Side-chain replacements in a nanobody directed at a VapC toxin

The target was a type II toxin-antitoxin system VapC family toxin from an Omnitrophica bacterium.

Target sequence: MSGTSLLLDTNVAIDFLAGEEGAVSFLNDALKKESVIAVSQITRIELLSYPDISDEEQNKVKSFLDGIEVILITEEVEARAIEIRRRNRLKLPDALILATAIACESTLVSNDSQLIRADIPGATVMKIGQG

Starting nanobody, numbered sequentially along the chain: QVQLQESGGGLVQAGGSLRLSCVASGRTIENYPMVWFRQAPGKERKFVAAIALEYTFYAESVKGRFTISRDNAKNTVHLQMNSLKPEDTAVYYCHSGVSLRSGAYWGKGTQVTVSS

Here is the predicted structure of the unmutated complex.
């Protein structure tokens, strides 16, 4: 039985690390379904470079990242991000995250209405909430 | 490669307790999501409990009776099962967090039989 492959955007990862009820509930549901959870290399950079992060918070981020898969920016991800940016007005981090989701055949988990509405071919975006 | 080995199963009377252990080798599991599933004969595998970072999650049917915990020094996850009921009878499997590249890691399972 396949659990879905889920790629968390940066804000979903932040909400989980902060203990937000919706994000924690989503993780619970993903674990129940044997889903694979990952983040992009861009998200790892953003989490570890978050302004004013305390040593305690940084250790929590490192523990989180160690427990999931971090998908690197490969040549395929780069090529897909280039195509996305040529056709859409997305910021580079968002384009790279979407490209990563497509390259890994993962569902992007995001509450960002801009990413949800972008309707990029080959991308599936799921909102946190009912799950 | 990671190998998971469950232990601690057995025959116990209703109302009794068991403590399951899942020992990992080949990798430190300290930060990995660890999950217990169970499968009764002829039924689909069902979620029991999970631990991820400081969060613990439980199936509704086991809340208040089961406790999942982690012993990082021994690279082990435990499931303390109290107030056992006949419907808890199943093979219990330990499952490690999954990598897109390496797939899921499962133990061989340990049998828990609860007699009434």
């Amino acid at each position: 039985m396949s659990g879905t492959s889920l790629l968390l955007d940066t804000n979903v990862a932040i909400d989980f690390l902060a203990g937000e009820e919706g994000a924690v509930s989503f993780l619970n549901d993903a674990l129940k379904k044997e889903s694979v959870i990952a983040v992009s290399q861009i998200t790892r950079i953003e989490l570890l470079s978050y302004p004013d992060i305390s040593d305690e918070e940084q250790n929590k981020v490192k523990s989180f990242l160690d427990g999931i898969e971090v998908i690197l920016i490969t040549e395929e991800v780069e090529a897909r991000a280039i195509e996305i940016r040529r056709r859409n007005r997305l910021k580079l981090p968002d384009a790279l995250i979407l490209a990563t989701a497509i390259a890994c055949e993962s569902t992007l988990v995001s509450n960002d209405s801009q990413l949800i509405r972008a309707d990029i071919p080959g991308a599936t975006v799921m909102k946190i909430g009912q799950g | 490669q990671v190998q998971l080995q469950e232990s601690g199963g057995g025959l116990v009377q209703a109302g009794g307790s068991l403590r399951l252990s899942c020992v990992a080798s080949g990798r430190t599991i300290e930060n990995y999501p660890m999950v217990w599933f169970r499968q009764a004969p002829g039924k689909e595998r069902k979620f029991v409990a999970a631990i991820a970072l400081e969060y613990t999650f439980y199936a509704e049917s086991v809340k208040g009776r089961f406790t999942i915990s982690r012993d990082n020094a021994k690279n082990t996850v435990h499931l303390q099962m109290n107030s056992l009921k006949p419907e808890d009878t199943a093979v219990y499997y330990c499952h490690s967090g999954v990598s897109l590249r390496s797939g899921a890691y499962w133990g061989k399972g340990t049998q828990v039989t609860v007699s009434s």

All structures and changes in binding described here were predicted by computation, and none was measured.

The first step was V35P+L100H. In the binder, Val35 of CDR1 lay against target Leu31, while Leu100 of CDR3 touched target Ser5, Val36, Glu69 and Cys104 and made a backbone hydrogen bond to Glu69. Predicted binding deteriorated after these replacements. Pro35 still met Leu31, but His100 touched only target Ile71 and Cys104, the binder shifted, and its Asn31 lost the hydrogen bond to target Asp66. Proline may have distorted the binder's strand, or histidine may have suited the largely nonpolar patch poorly. The starting design remained the parent sequence.

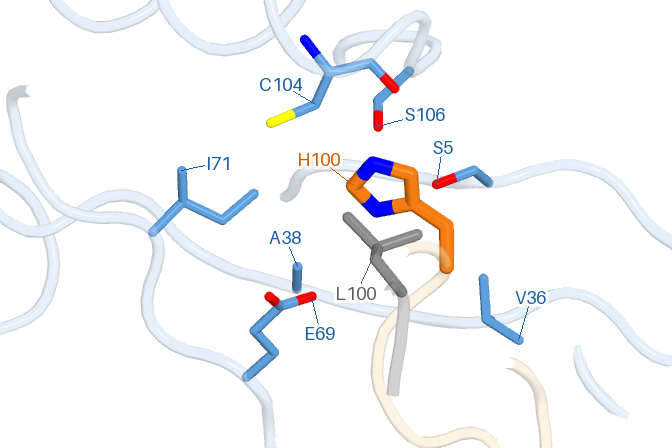
L100H near target Val36, Glu69, Ile71 and Cys104, with the old side chain gray, the new one orange and target residues blue. Each close-up shows one of several predicted models, with close polar atoms joined by dashes; the text follows the consensus of the predictions, so the two can differ.

Next came A52F+V98F+L100R. Binder Ala52 in CDR2 only grazed target Leu27 and Leu31, Val98 in CDR3 had no lasting contact, and Leu100 lay beside target Val36 and Glu69. The variant's modelled hold on the target was far stronger, and it became the parent sequence. Phe52 reached target Phe16, Phe64 and Gly67; Phe98 met Leu27, Ala30, Leu31, Ile37 and Ile68; and Arg100 rested against Glu69. Burial of more hydrophobic surface was a plausible cause, although this step could not apportion the credit.

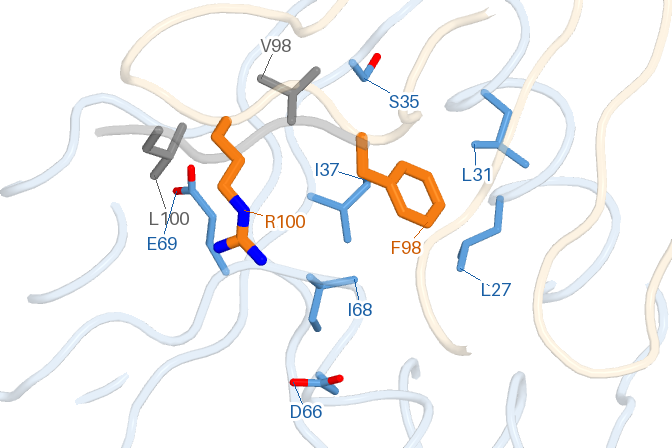
L100R and V98F with target Leu27, Leu31, Ile37, Ile68 and Glu69.

In Y32F+Y55N, both replacements removed a binder tyrosine. Tyr32 in CDR1 had touched target Gly67, and Tyr55 in CDR2 had covered target Phe16, Gly19 and Val24 while hydrogen bonding to the Phe16 backbone. The pair was predicted to make the binder neither tighter nor looser, and was not kept. Asn55 scarcely reached Phe16 and Val24, but Phe32 touched both Asp66 and Gly67, and binder Phe98 gained a backbone hydrogen bond with target Ile37. Gains and losses may have cancelled.

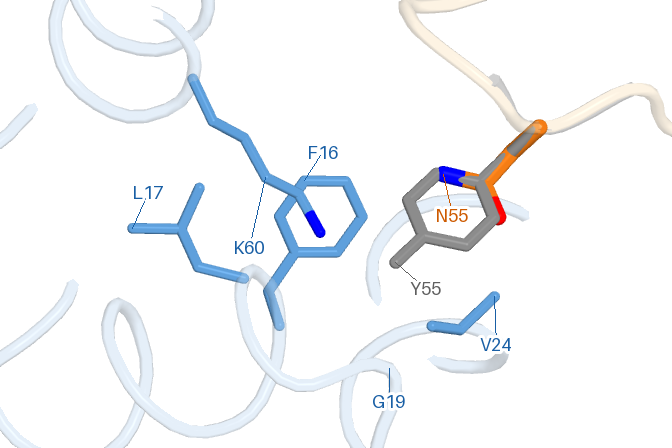
Y55N with target Phe16, Gly19 and Val24.

The following step, N31I+P33V+R100L, altered CDR1 and CDR3. Binder Asn31 had hydrogen bonded to target Ser63 and Asp66, Pro33 had touched target Leu31 and Gly67, and Arg100 had met Glu69. The set was predicted to fall far short of the parent sequence. The complex could not be modelled reliably, so no contacts explained the loss. Leucine had been accommodated at position 100 in the starting design, which cast more suspicion on the CDR1 replacements.

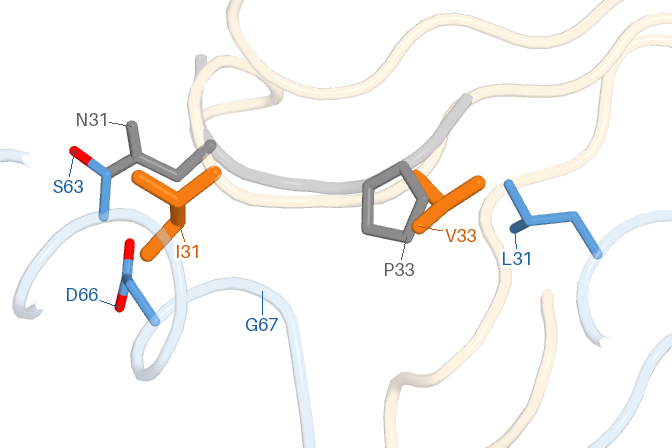
N31I and P33V, laid onto the earlier design's pose, with target Leu31, Ser63, Asp66 and Gly67.

N31K+F57T replaced the same asparagine beside target Ser63 and Asp66, together with binder Phe57 of CDR2, which lay along a target helix at Val24, Asn28 and Leu31. Computed binding deteriorated sharply. Lys31 formed a salt bridge with Asp66 and Thr57 hydrogen bonded to Asn28, but the contacts with Ser63, Val24 and Leu31 disappeared. Exposed polar interactions compete with water, and these probably could not repay the loss of a buried aromatic ring.

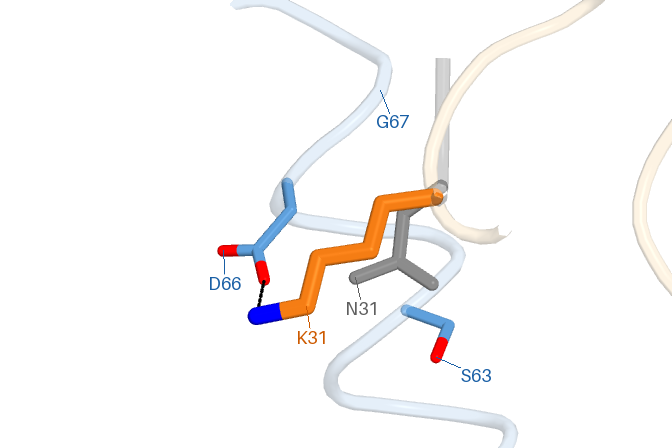
N31K with target Ser63, Asp66 and Gly67.

F98V restored the original residue at a binder position where phenylalanine touched target Leu27, Ala30, Leu31, Ile37 and Ile68. The variant's predicted hold was stronger, and it became the parent sequence. Val98 touched only target Val36, so contacts alone did not explain the gain. The ring may have crowded its neighbor, binder Phe52, which now reached Leu27 and Ile68 itself. The earlier improvement therefore seemed to belong to A52F, L100R or both.

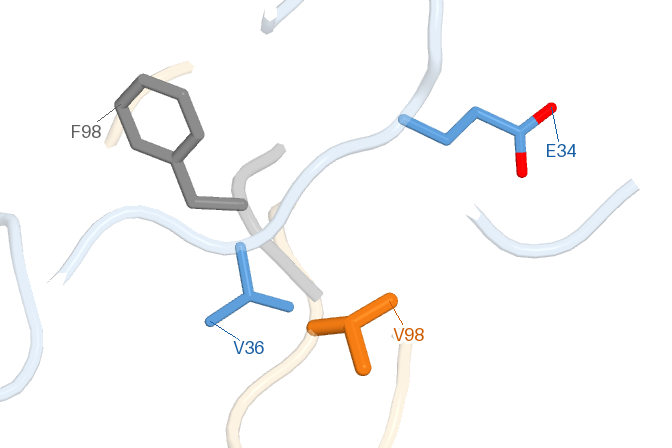
F98V with target Glu34 and Val36, the old binder laid onto the new pose.

A50Y+V98F+S99R enlarged three binder side chains. Ala50 in CDR2 had touched target Leu31, Val98 had touched Val36, and Ser99 had only brushed Val36 and Glu69. The replacements were predicted to give a far looser binder, for which no dependable arrangement on the target emerged. Crowding was a reasonable guess, since Phe98 had already appeared unfavorable and tyrosine needs much more room than alanine.

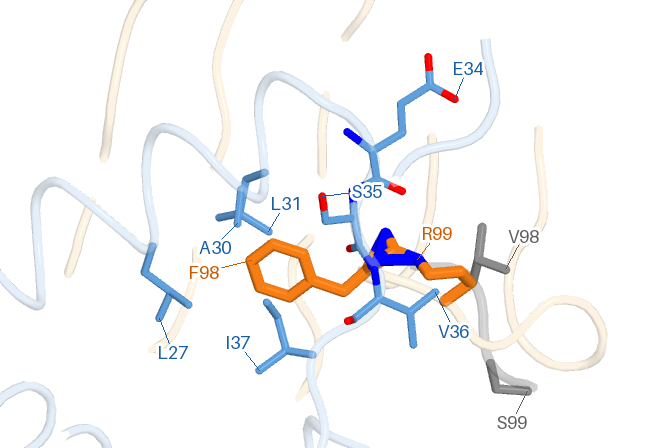
V98F and S99R, laid onto the earlier design's pose, with target Leu27, Leu31, Val36 and Ile37.

Y32E+R100E introduced two acidic residues. Binder Tyr32 had lightly touched target Asp66 and Gly67, while Arg100 lay against target Glu69 and Cys104 and made a backbone hydrogen bond to Glu69. In the prediction, this pair underperformed the parent sequence. Glu32 met Gly67, but Glu100 lost the hydrogen bond and nearly all contact, and small gains elsewhere did not compensate. Repulsion from the target's Asp66 and Glu69 was a likely contributor.

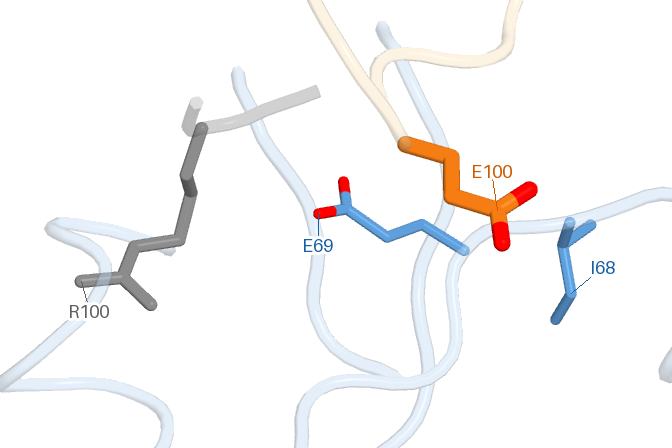
R100E with target Ile68 and Glu69, the old binder laid onto the new pose.

The next step was F52W+R100M. Binder Phe52 sat among target Phe16, Leu27, Phe64 and Ile68, and Arg100 still lay against Glu69 and Cys104. Predicted binding improved, and the variant became the parent sequence. Trp52 kept the partners of phenylalanine and added target Ile37. Met100 preserved the backbone hydrogen bond to Glu69 and added target Val36 and Ile71. Although binder Pro33, Ala50 and Leu53 each gave up some contact, the larger ring and the flexible, uncharged chain together appeared to fill their hydrophobic sites better.

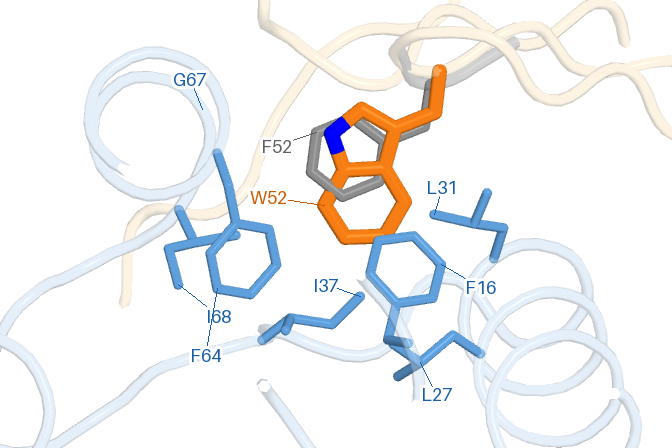
F52W with target Phe16, Leu27, Ile37, Phe64 and Ile68.

In N31T+F57L+S99R, the binder residues replaced were Asn31, beside target Ser63 and Asp66; Phe57, on Val24, Asn28 and Leu31; and Ser99, at the fringe of Val36 and Glu69. The variant's computed hold was far weaker. Thr31 reproduced the contacts of asparagine, including its hydrogen bond to Asp66, and Arg99 remained peripheral. Leu57, however, touched target Asn28 and Lys32 and left Val24 and Leu31. This was the clearest structural loss, and it suggested that hydrophobicity alone did not suffice at position 57.

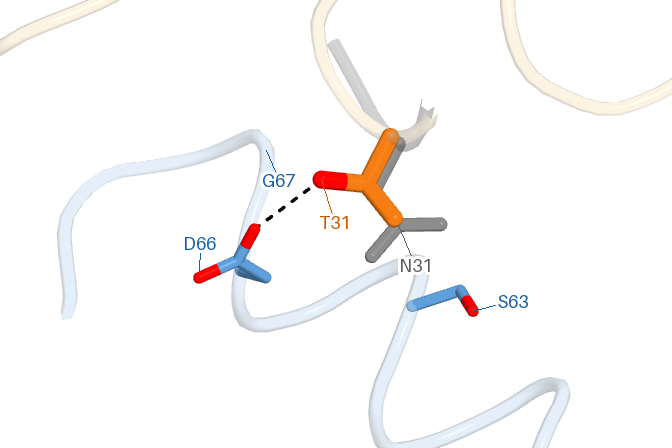
N31T with target Ser63, Asp66 and Gly67.

Y32N+P33M+V98F followed. Binder Tyr32 had hydrogen bonded to the backbone of target Asp66 and touched Gly67, Pro33 had rested on target Leu31, and Val98 had made only glancing contact with Val36 and Glu69. The expected result was a much looser binder, and its position on the target was too uncertain to interpret. Removing proline may have relaxed the shape of CDR1, and Phe98 may have competed for space with Trp52.

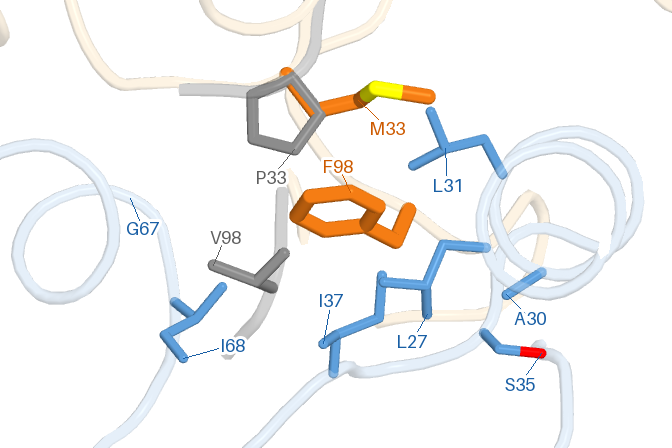
V98F and P33M, laid onto the earlier design's pose, with target Leu27, Leu31, Ile37 and Gly67.

L53F+F57Y changed two CDR2 residues. Binder Leu53 had touched target Ser63 and Phe64, and Phe57 had spanned Val24, Asn28 and Leu31. The pair was predicted to underperform the parent sequence by a wide margin. Phe53 added contact with target Phe16, but Tyr57 retained only Asn28. Either the added hydroxyl or the extra bulk at position 53 may have moved the ring off its hydrophobic partners.

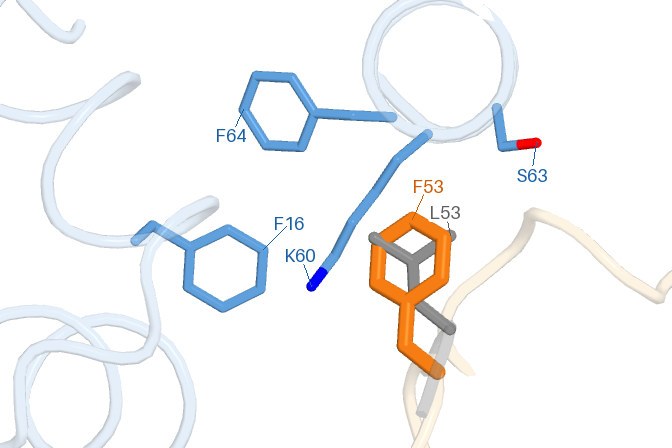
L53F with target Phe16, Ser63 and Phe64.

N31D+L53F+Y55L replaced binder Asn31, hydrogen bonded to target Asp66; Leu53, against Ser63 and Phe64; and Tyr55, against Phe16, Gly19 and Val24. Modelled binding deteriorated greatly, and no trustworthy complex was obtained. Aspartate would have brought negative charge close to Asp66, and leucine could not have made the tyrosine's hydrogen bond to the Phe16 backbone, but both explanations remained conjecture.

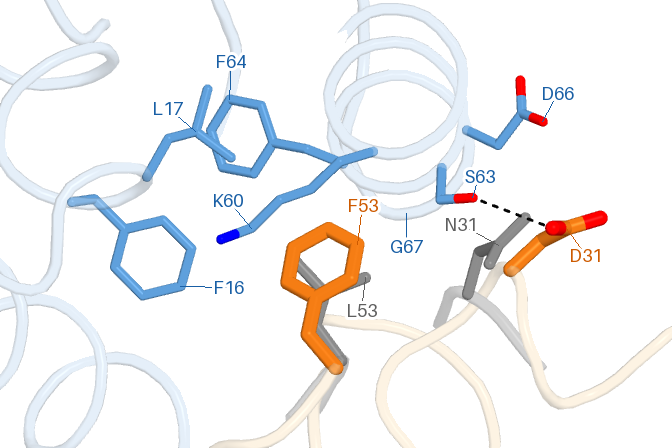
L53F and N31D with target Phe16, Ser63, Phe64 and Asp66.

N31G removed the binder side chain that touched target Ser63 and hydrogen bonded to Asp66. The predicted hold on the target was essentially unchanged, and the parent sequence was retained. Gly31 made little contact, but binder Pro33 regained target Gly67, Leu53 regained Phe16, and Tyr55 hydrogen bonded to the backbone of Leu17. The asparagine's hydrogen bond thus seemed dispensable, perhaps because neighboring residues could settle closer without it.

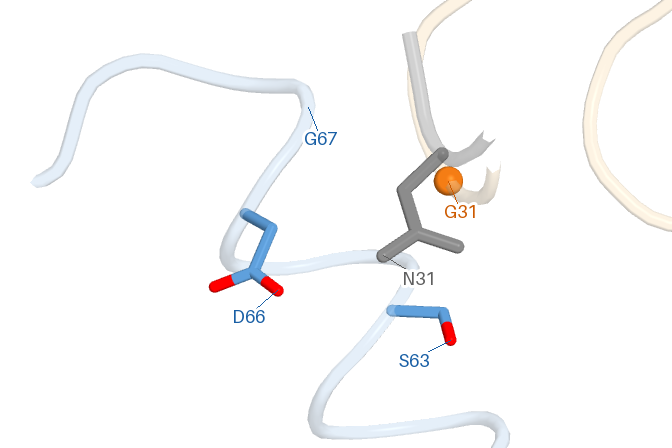
N31G with target Ser63, Asp66 and Gly67.

Y55S shortened the binder residue that covered target Phe16, Gly19 and Val24 and hydrogen bonded to the Phe16 backbone. This replacement was predicted to make the binder far looser. Ser55 only skimmed target Val24 and Asn28, and binder Phe57 also lost its contacts with Val24 and Leu31, suggesting that the tyrosine helped to seat its neighbor. Asparagine had been tolerated here, but in a different parent sequence and alongside Y32F, so the need for tyrosine may have depended on context.

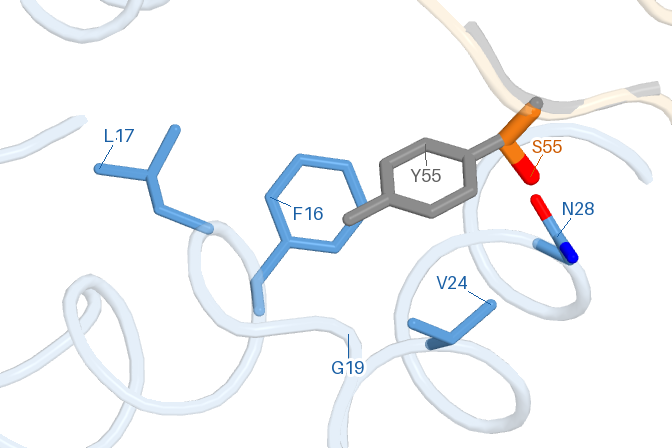
Y55S with target Phe16, Gly19, Val24 and Asn28.

V98E placed a charge at a binder position that only brushed target Val36 and Glu69. The variant was computed to underperform the parent sequence. Glu98 made equally little contact, so no lost interaction accounted for the result. Repulsion from Glu69, or the cost of holding a carboxylate near nonpolar surface, may have been responsible.

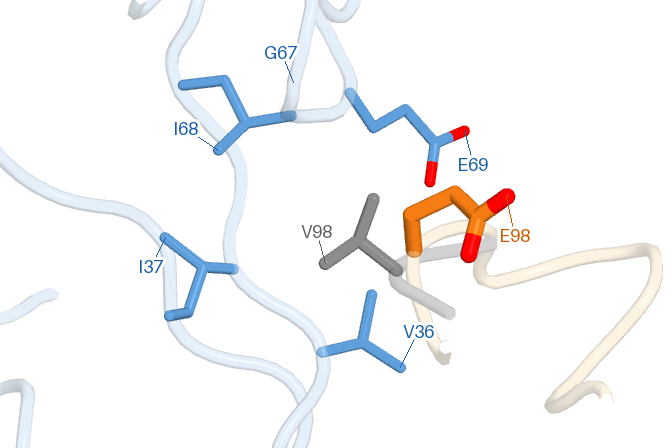
V98E with target Val36, Ile37 and Glu69.

In E54D+G97Q, binder Glu54 of CDR2 had formed a salt bridge with target Lys60, whereas Gly97 of CDR3 had no persistent contact. Predicted binding remained comparable, and the pair was not carried forward. Asp54 kept the salt bridge, and Gln97 touched target Val36 and hydrogen bonded to the backbone of Ile37. Binder Tyr55 gained a hydrogen bond to the backbone of target Gly19, while Met100 exchanged side-on contact with Glu69 for contact with Ser106. The new polar interactions may merely have replaced those with water.

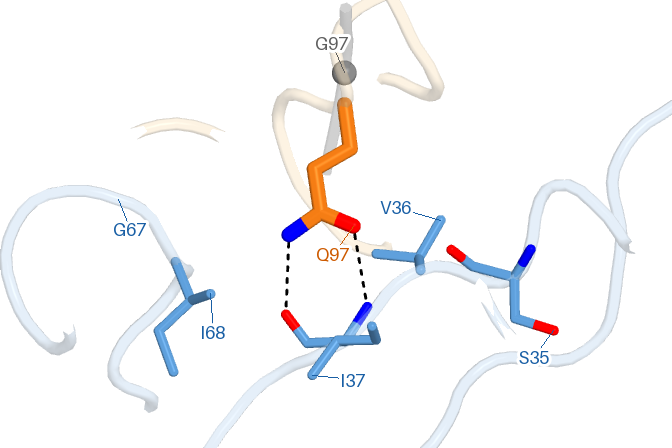
G97Q with target Val36, Ile37 and Ile68.

The best design was therefore the parent sequence established by F52W+R100M, which differed from the start by A52W+L100M. Its interface was modelled with confidence, and it was predicted to bind far better than the starting nanobody.

Final sequence: QVQLQESGGGLVQAGGSLRLSCVASGRTIENYPMVWFRQAPGKERKFVAAIWLEYTFYAESVKGRFTISRDNAKNTVHLQMNSLKPEDTAVYYCHSGVSMRSGAYWGKGTQVTVSS

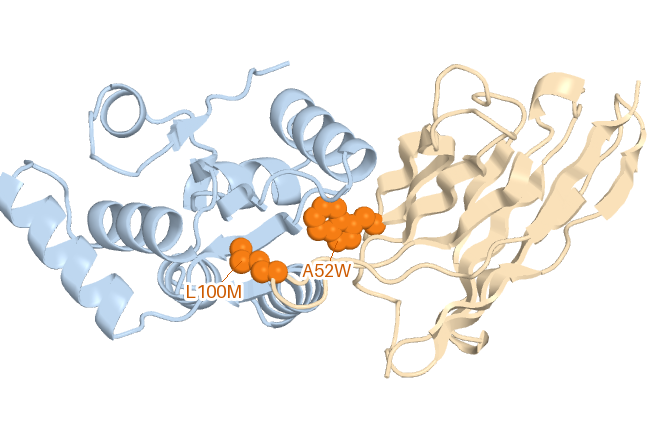
The whole final complex, with the target pale blue, the binder pale orange and the side chains that differ from the start as orange spheres.

The predictions favored a binder that covered the target's hydrophobic surface with its CDR2 loop. The preferred design placed a large aromatic residue, tryptophan, at position 52 among target Phe16, Leu27, Ile37, Phe64 and Ile68, with Leu53 beside it, Tyr55 over target Phe16 and Val24, and Phe57 on target Val24 and Leu31. In CDR3, methionine at position 100 lay across target Val36, Ile71 and Cys104 while bonding through its backbone to Glu69. The gains at 52 and 100 always came together, and their separate shares remained unknown.

At the margins, either acidic residue at binder position 54 paired with target Lys60, and position 31 tolerated glycine. Binder Phe37, Arg45 and Trp106 met target Glu34, and Phe47 met Lys32, but these framework residues were never varied. The predictions disfavored phenylalanine or glutamate in place of Val98, and serine at 55. Variants that replaced Pro33 or Phe57, or that brought acidic side chains near target Asp66 and Glu69, also fared poorly, although most carried several replacements. Overall, the predictions rewarded a close hydrophobic fit more than added bulk or additional polar contacts.